Client: How does a nanobody grip a site that mixes greasy side chains with polar groups and exposed loop backbone? My target is a bacterial dihydrofolate reductase.

Target: MTDLRVSALVAMDENRIIGSNNQLPWHIPEDLKRFKELTTGHTVVMGRKTYESIPGKVRPLPNRKNVVVSRTPESLDVPAGVDAISSVKEWLDSCREGTVVLPSPEIWIIGGAQIYEETKSLWDELYLTVVHSTHQGDVYFPRFEDSFELVSQEDRPGYSFMRYKRL

Starting nanobody: QVKLQQSGGGLVQPGGSLRLSCAASESVRRSSAMGWYRQAPGNQRELVATITYGGTINYADSVKGRFTISRDNAKNTVYLQMNNLEPGDTAVYYCNLDQQYGPLVSLDYWGQGTQVTVSS

This is the structural model for those sequences.
């Protein structure tokens, strides 16, 4: 498990909006199916607010190792099997050393905005859905284009699936 | 848990009209779609129409031009106006709410079903 792959997974509109009033401003079932297909069997890393936004009957996300980031991880109320951590970089180092056992070499960063910002230097790949519209919102995805190269694009009516690799 | 309460339906002659409604017990999310499905005896449930919170609409080909879906987000309610009804429209009609919780998961909620019968 020493050759881990860290990927960010996100949907944003053309203004880089990823949220509005703690909700998405769009409804795209194919993107949700893609999210599930990409992450099932692997590890997902998210901030506390993102974790707590998941409805209780499907929290933690099933069939995936859930890792929740908080400045005060000891105060999180998470079930057994969910890791509460304070630093993604330090946790990743522990994974590479074999101290933390993972279900696979794939680690998926799934938000929110602060977690994307804090982990951007760690991503090997970016899986980005671009929603072909503009929305009002207050949560943005960070700029990444200087550090990543587009390697594939799949178009749909109203959105595109984009895959980037780190330069 | 969101509950969906359906109303409307009944027996109507060919060429007639009915209006279905479905109210959610709680405020629906902006990242949601509501819709109508129908199931005749011995058949699989099939899509009739959907409408997103933002107003994007999709209809099954068999109902285009005859059925109109609308939603009132303030009342958390979706409506189906069914005109020029045909015997082939006879089915139990189910309301659906598909709510997304970020990019992470969606949950489907289903109404109890409403019988629509178009006399043969």
């Amino acid at each position: 498990m020493t050759d881990l792959r860290v990927s960010a997974l996100v949907a944003m509109d053309e203004n880089r909006i990823i949220g509005s009033n703690n909700q998405l401003p769009w409804h795209i079932p194919e993107d949700l199916k893609r999210f599930k297909e990409l992450t099932t069997g692997h590890t997902v890393v998210m901030g506390r607010k993102t974790y707590e936004s998941i409805p209780g009957k499907v929290r933690p996300l099933p069939n995936r190792k859930n890792v929740v980031v908080s400045r005060t991880p000891e105060s999180l109320d998470v079930p057994a099997g969910v890791d509460a951590i304070s630093s993604v970089k330090e946790w990743l180092d522990s994974c590479r050393e074999g101290t933390v056992v993972l279900p696979s070499p794939e680690i998926w960063i799934i938000g929110g905005a602060q977690i994307y910002e804090e982990t951007k230097s760690l991503w090997d790949e970016l899986y980005l859905t671009v929603v072909h519209s503009t929305h009002q919102g207050d949560v943005y995805f960070p700029r990444f284009e200087d550090s990543f190269e587009l390697v594939s694009q799949e178009d749909r009516p109203g959105y595109s699936f984009m895959r980037y690799k780190r330069l | 848990q969101v509950k969906l309460q359906q109303s409307g339906g009944g027996l109507v002659q060919p060429g007639g009209s009915l209006r279905l409604s479905c109210a959610a017990s709680e405020s629906v999310r902006r990242s949601s779609a509501m819709g109508w499905y129908r199931q005749a005896p011995g058949n699989q449930r099939e899509l009739v129409a959907t409408i997103t919170y933002g107003g994007t609409i999709n209809y099954a080909d068999s109902v285009k031009g005859r059925f109109t879906i609308s939603r009132d987000n303030a009342k958390n309610t979706v409506y189906l106006q069914m005109n020029n009804l045909e015997p082939g429209d006879t089915a139990v009609y189910y309301c659906n709410l598909d709510q997304q919780y970020g990019p992470l998961v969606s949950l489907d909620y289903w109404g109890q079903g409403t019988q629509v019968t178009v006399s043969s």

Consultant: The starting design sets CDR1 against the target's loop from Ser20 to His27, while CDR3 also reaches toward target Phe35 and Leu61. Numbering runs sequentially along each chain, with no antibody scheme. All structures and outcomes here come from comparing computed complexes, not from measurement.

Client: If we swap in V105F, does the binder hold on any differently?

Consultant: Yes, it is predicted to lose hold. Val105 in CDR3 rests against the target's Val58, and with phenylalanine there is no reliable placement of the binder. The ring may fit poorly where the compact valine sits.

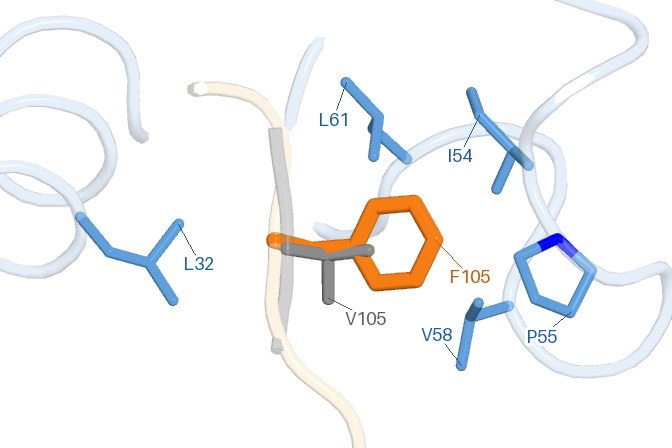
V105F, with the old side chain gray, the new one orange, and target residues including Pro55, Val58 and Leu61 blue. Dashes in these pictures mark polar contacts in a single prediction; only those that persist from model to model count as bonds in the text.

Client: Is the T56I mutant likely to gain or lose affinity?

Consultant: Likely neither; predicted affinity holds, and the starting design remains the current lead. Neither side chain at this CDR2 position touches the target consistently. Binder Ser31 loses its hydrogen bond to the target's Trp26 backbone, at no evident cost.

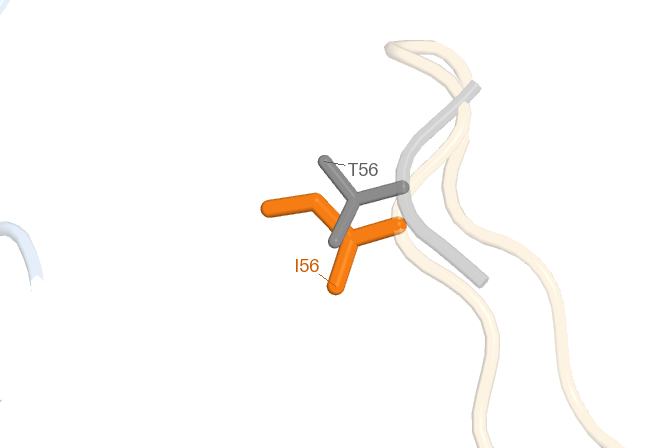
T56I, with no target residue near enough to draw.

Client: For my report, what is the expected effect of V105L?

Consultant: It is expected to diminish binding sharply. Valine's contact with target Val58 gives way to an uncertain binding mode. Leucine is still hydrophobic but branches farther from the backbone, so shape probably matters here as well as size.

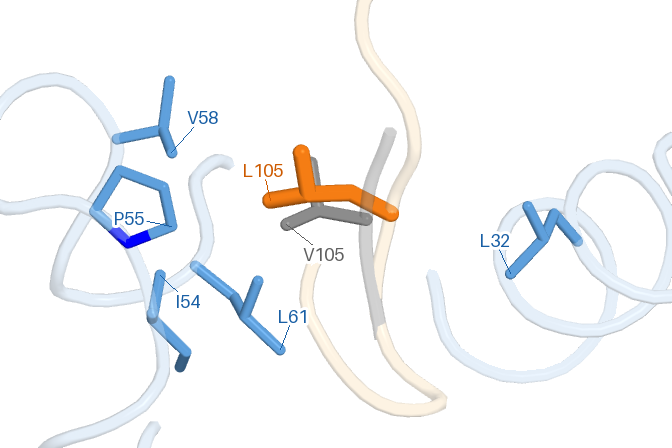
V105L beside target Ile54, Pro55, Val58 and Leu61.

Client: L104N: keep or toss, binding-wise?

Consultant: Toss; predicted binding worsens. Leu104 in CDR3 nestles among the target's Phe35, Thr50, Ile54 and Leu61, whereas the mutant finds no convincing fit. Burying an amide in this largely nonpolar pocket probably costs hydrogen bonds to water without replacing them.

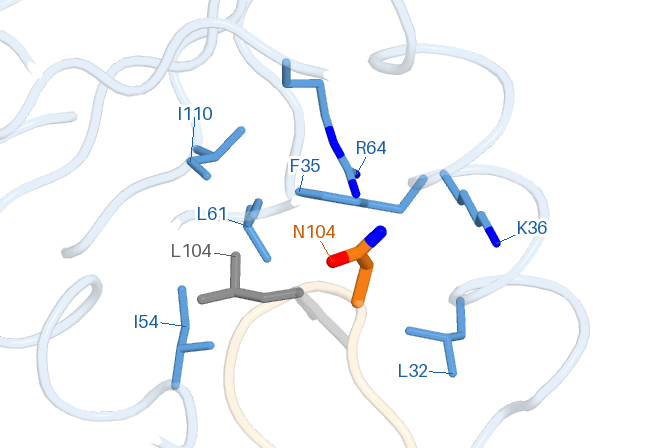
L104N with target Leu32, Phe35, Ile54 and Leu61.

Client: Does S32F improve binding?

Consultant: No, it makes modelled binding much worse. Ser32 in CDR1 only grazes the target's His27, and the mutant cannot be placed with confidence. A bulky ring might crowd the interface or distort CDR1, but the contacts don't settle it.

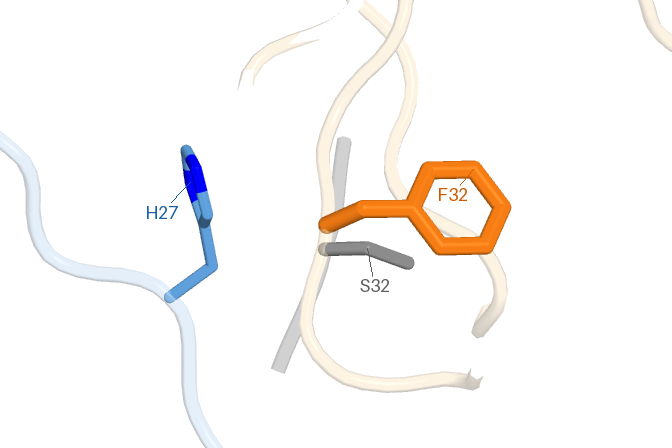
S32F near target His27.

Client: With L104F swapped in, does the grip change?

Consultant: Yes, it is predicted to hold on better, and this becomes the current lead. Phe104 keeps the target's Phe35, Thr50 and Leu61 as neighbours and trades Ile54 for Ile110. The larger side chain seems to fill the pocket more fully, outweighing the loss of binder Ser31's hydrogen bond to target Trp26.

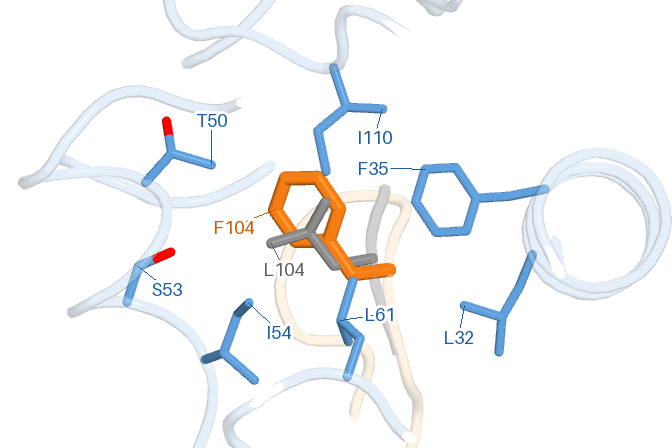
L104F among target Phe35, Thr50, Ile54, Leu61 and Ile110.

Client: Assess whether D98L is likely to gain or lose affinity.

Consultant: It is predicted to lose a great deal. Asp98 in CDR3 hydrogen-bonds to the target's His27. Leucine cannot make that bond, and no dependable complex emerges, which suggests that this polar contact helps position the binder.

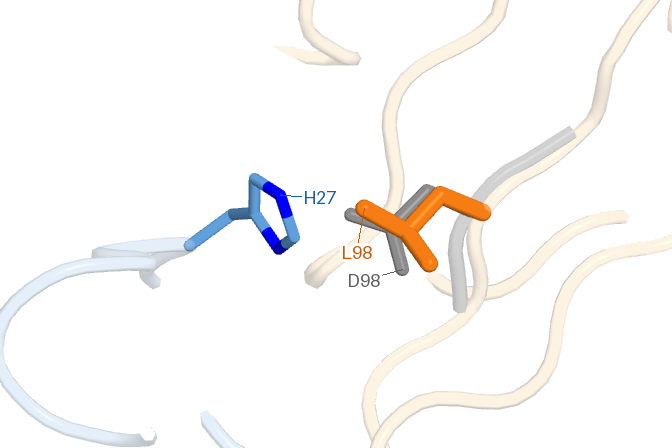
D98L next to target His27.

Client: In short, what should I expect from R30K together with A33Y?

Consultant: Expect greatly diminished binding. In CDR1, Arg30 hydrogen-bonds to target Ser20 and, through its backbone, to target Gln23, while Ala33 just brushes target His27. The double mutant has no well-defined position on the target. Lysine may miss arginine's bonding geometry, or tyrosine may be too large; neither can be blamed separately.

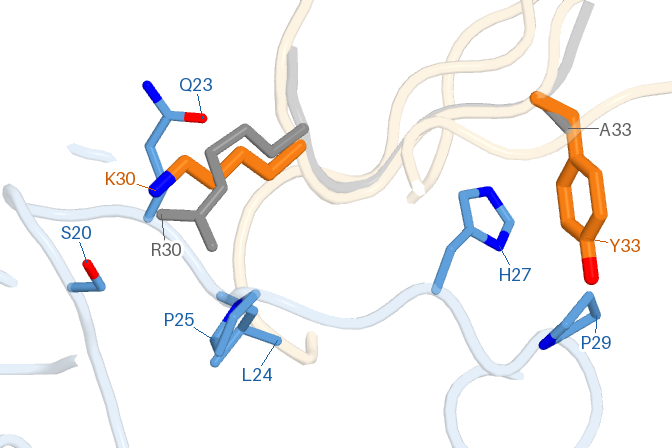
R30K and A33Y with target Ser20, Gln23 and His27.

Client: A33I: keep or toss?

Consultant: Toss; computed binding worsens. Ile33 presses against target His27 more than alanine does, binder Asp98 also packs there, and binder Arg29 gains a hydrogen bond to the target's Asn22 backbone. However, binder Ser31 comes off target Leu24. The added bulk may shift CDR1, so new contacts need not mean a better fit.

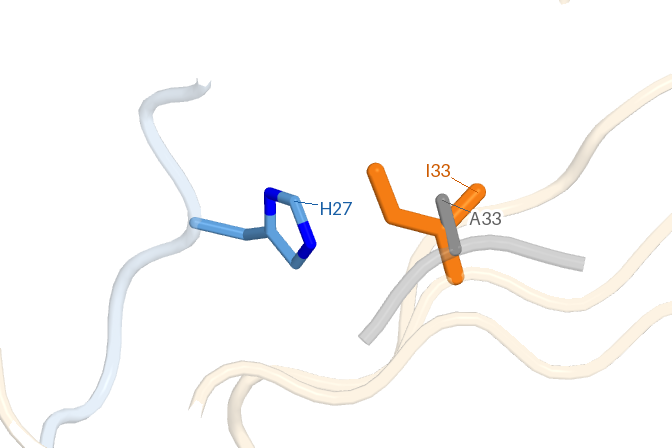
A33I beside target His27.

Client: Does F104V improve binding to the target?

Consultant: No, predicted binding is worse. Val104 touches the target's Phe35, Ile54 and Leu61 but not Thr50 or Ile110, and binder Val105 loses contact with target Pro55. Valine is suitably nonpolar, but probably too short to fill the space the ring occupies.

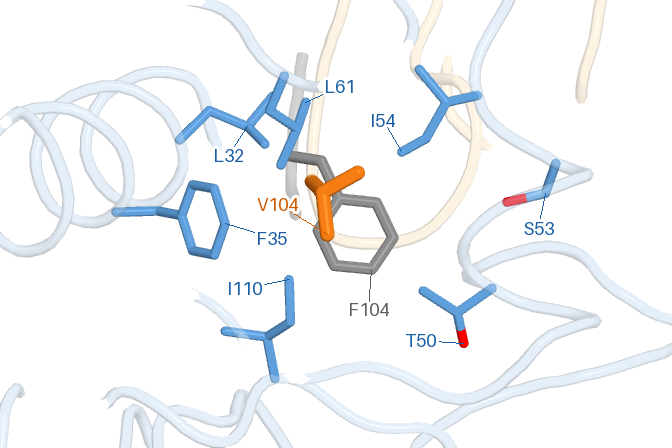
F104V among target Phe35, Thr50, Ile54, Leu61 and Ile110.

Client: If we swap in R29K and V105M, does the binder hold on differently?

Consultant: Yes, its modelled hold weakens. Lys29 in CDR1 lies against target Gln23 as arginine does, and Met105 retains valine's contacts with target Pro55 and Val58. Binder Pro103 even picks up target Phe35. The contacts don't explain the loss, and either mutation could be responsible.

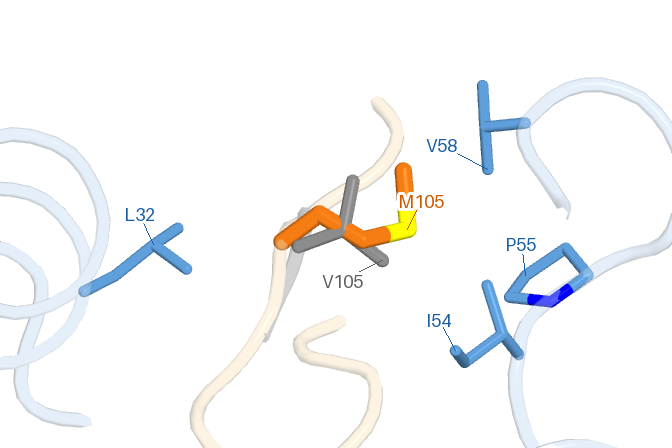
V105M with target Leu32, Ile54, Pro55 and Val58.

Client: Is Q100F likely to gain or lose affinity?

Consultant: It is predicted to gain, and joins L104F in the current lead. Gln100 in CDR3 touches target His27 and hydrogen-bonds to the Ile28 backbone. Phenylalanine gives up that bond but lies across the target's His27, Ile28, Pro29 and Leu32, and covering this mostly nonpolar patch plausibly repays the loss. Elsewhere, binder Arg29 bonds to the target's Asn22 backbone and binder Pro103 meets target Leu24, while binder Val105 leaves target Pro55.

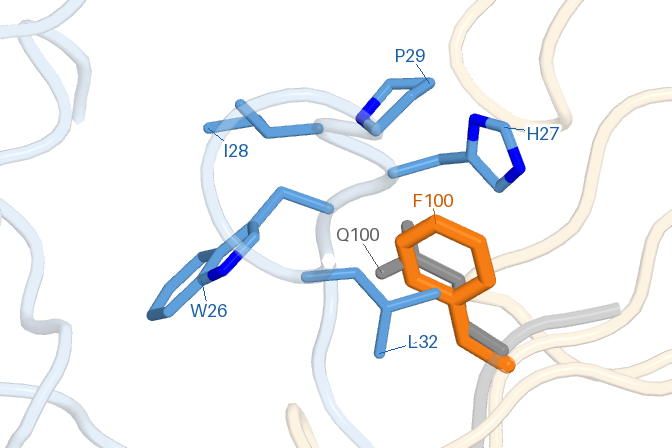
Q100F alongside target His27, Ile28, Pro29 and Leu32.

Client: What is the expected effect of G102L combined with F104L?

Consultant: They are expected to enhance binding, and both pass into the current lead. Gly102 in CDR3 scarcely reaches target Leu24, whereas Leu102 lies along the target's Asn22, Gln23 and Leu24. Residue 104, leucine again, keeps target Phe35 but exchanges Thr50, Ile54, Leu61 and Ile110 for Asp31 and Leu32. Binder Pro103 moves from target Leu24 to Phe35.

Binder Ser31 also regains its bond to target Trp26, and the backbone of binder Asp98 bonds to target His27, though binder Leu107 loses target Lys57. CDR3 appears to reseat itself, which could explain why leucine now serves at a position where phenylalanine does better in the starting loop. The credit belongs to the pair.

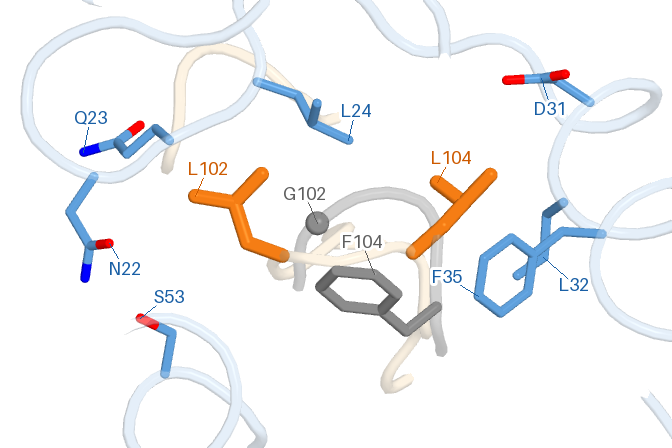
G102L and F104L with target Asn22, Gln23, Leu24, Asp31, Leu32 and Phe35.

Client: Y101T plus L102P: keep or toss?

Consultant: Toss; predicted binding falls steeply. Tyr101 in CDR3 leans on target Pro55, while threonine only skims the target's Leu24, Ser53 and Pro55. Pro102 keeps target Leu24 and makes a backbone hydrogen bond to Ser53, but abandons Asn22 and Gln23. The binder's Arg29, Arg30 and Ser31 lose hydrogen bonds to target Asn22, Gln23 and Trp26, respectively. Removing the aromatic ring, stiffening the loop with proline, or both may unsettle CDR1 too.

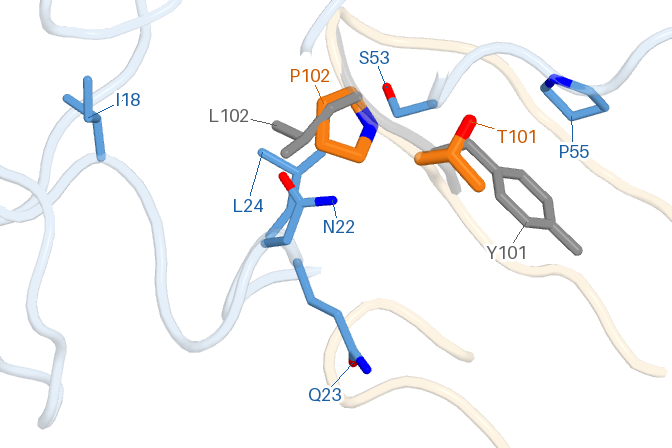
Y101T and L102P with target Asn22, Gln23, Leu24, Ser53 and Pro55.

Client: Does L102I improve binding?

Consultant: No, it is predicted to make binding far worse. Leucine's packing along target Asn22 to Leu24 is replaced by no trustworthy arrangement at all. Isoleucine is the same size, so its branch next to the backbone is the likely problem, perhaps restricting the loop's shape.

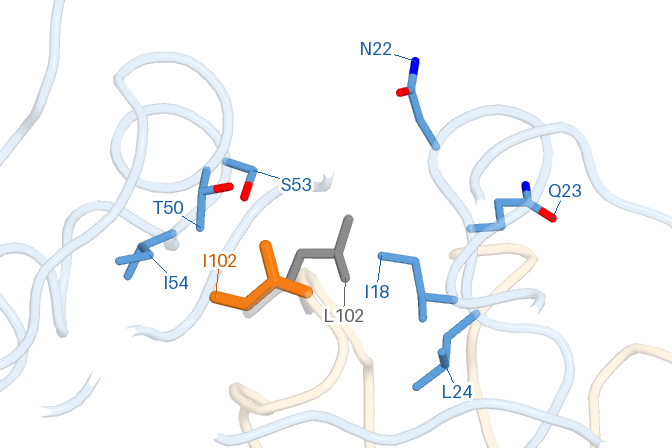
L102I near target Ile18, Asn22, Gln23 and Leu24.

Client: Which design comes out best overall?

Consultant: The one carrying Q100F and G102L, with position 104 back at its original leucine. It is predicted to bind far better than the start, with moderate confidence in the interface.

Final nanobody: QVKLQQSGGGLVQPGGSLRLSCAASESVRRSSAMGWYRQAPGNQRELVATITYGGTINYADSVKGRFTISRDNAKNTVYLQMNNLEPGDTAVYYCNLDQFYLPLVSLDYWGQGTQVTVSS

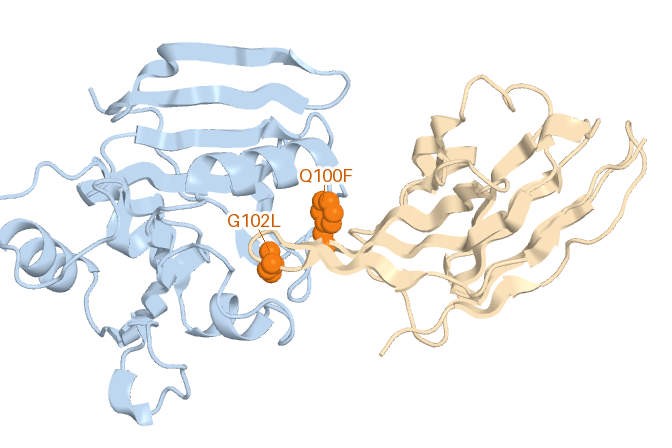
The final complex, with the target pale blue, the binder pale orange, and side chains that differ from the start as orange spheres.

Client: So what does this target want from a binder?

Consultant: The predictions favor a well-shaped hydrophobic CDR3 beside a set of polar anchors. That means an aromatic ring at 100 over target His27 to Pro29 and Leu32, and leucine at 102 along target Asn22 to Leu24. In that loop, binder Pro103 occupies the pocket of target Phe35, Thr50, Ile54 and Ile110. Position 104 needs a sizeable nonpolar side chain near target Phe35, with the best choice apparently depending on its neighbours, and 105 favors valine against target Val58. Retain the binder's Tyr101 on target Pro55, its Asp98 bonded to target His27, and the hydrogen bonds from its Arg29, Arg30 and Ser31.

The predictions disfavor bulk at binder positions 32 and 33, a polar or short side chain at 104, and seemingly mild swaps that move a branch point, such as isoleucine at 102 or leucine at 105.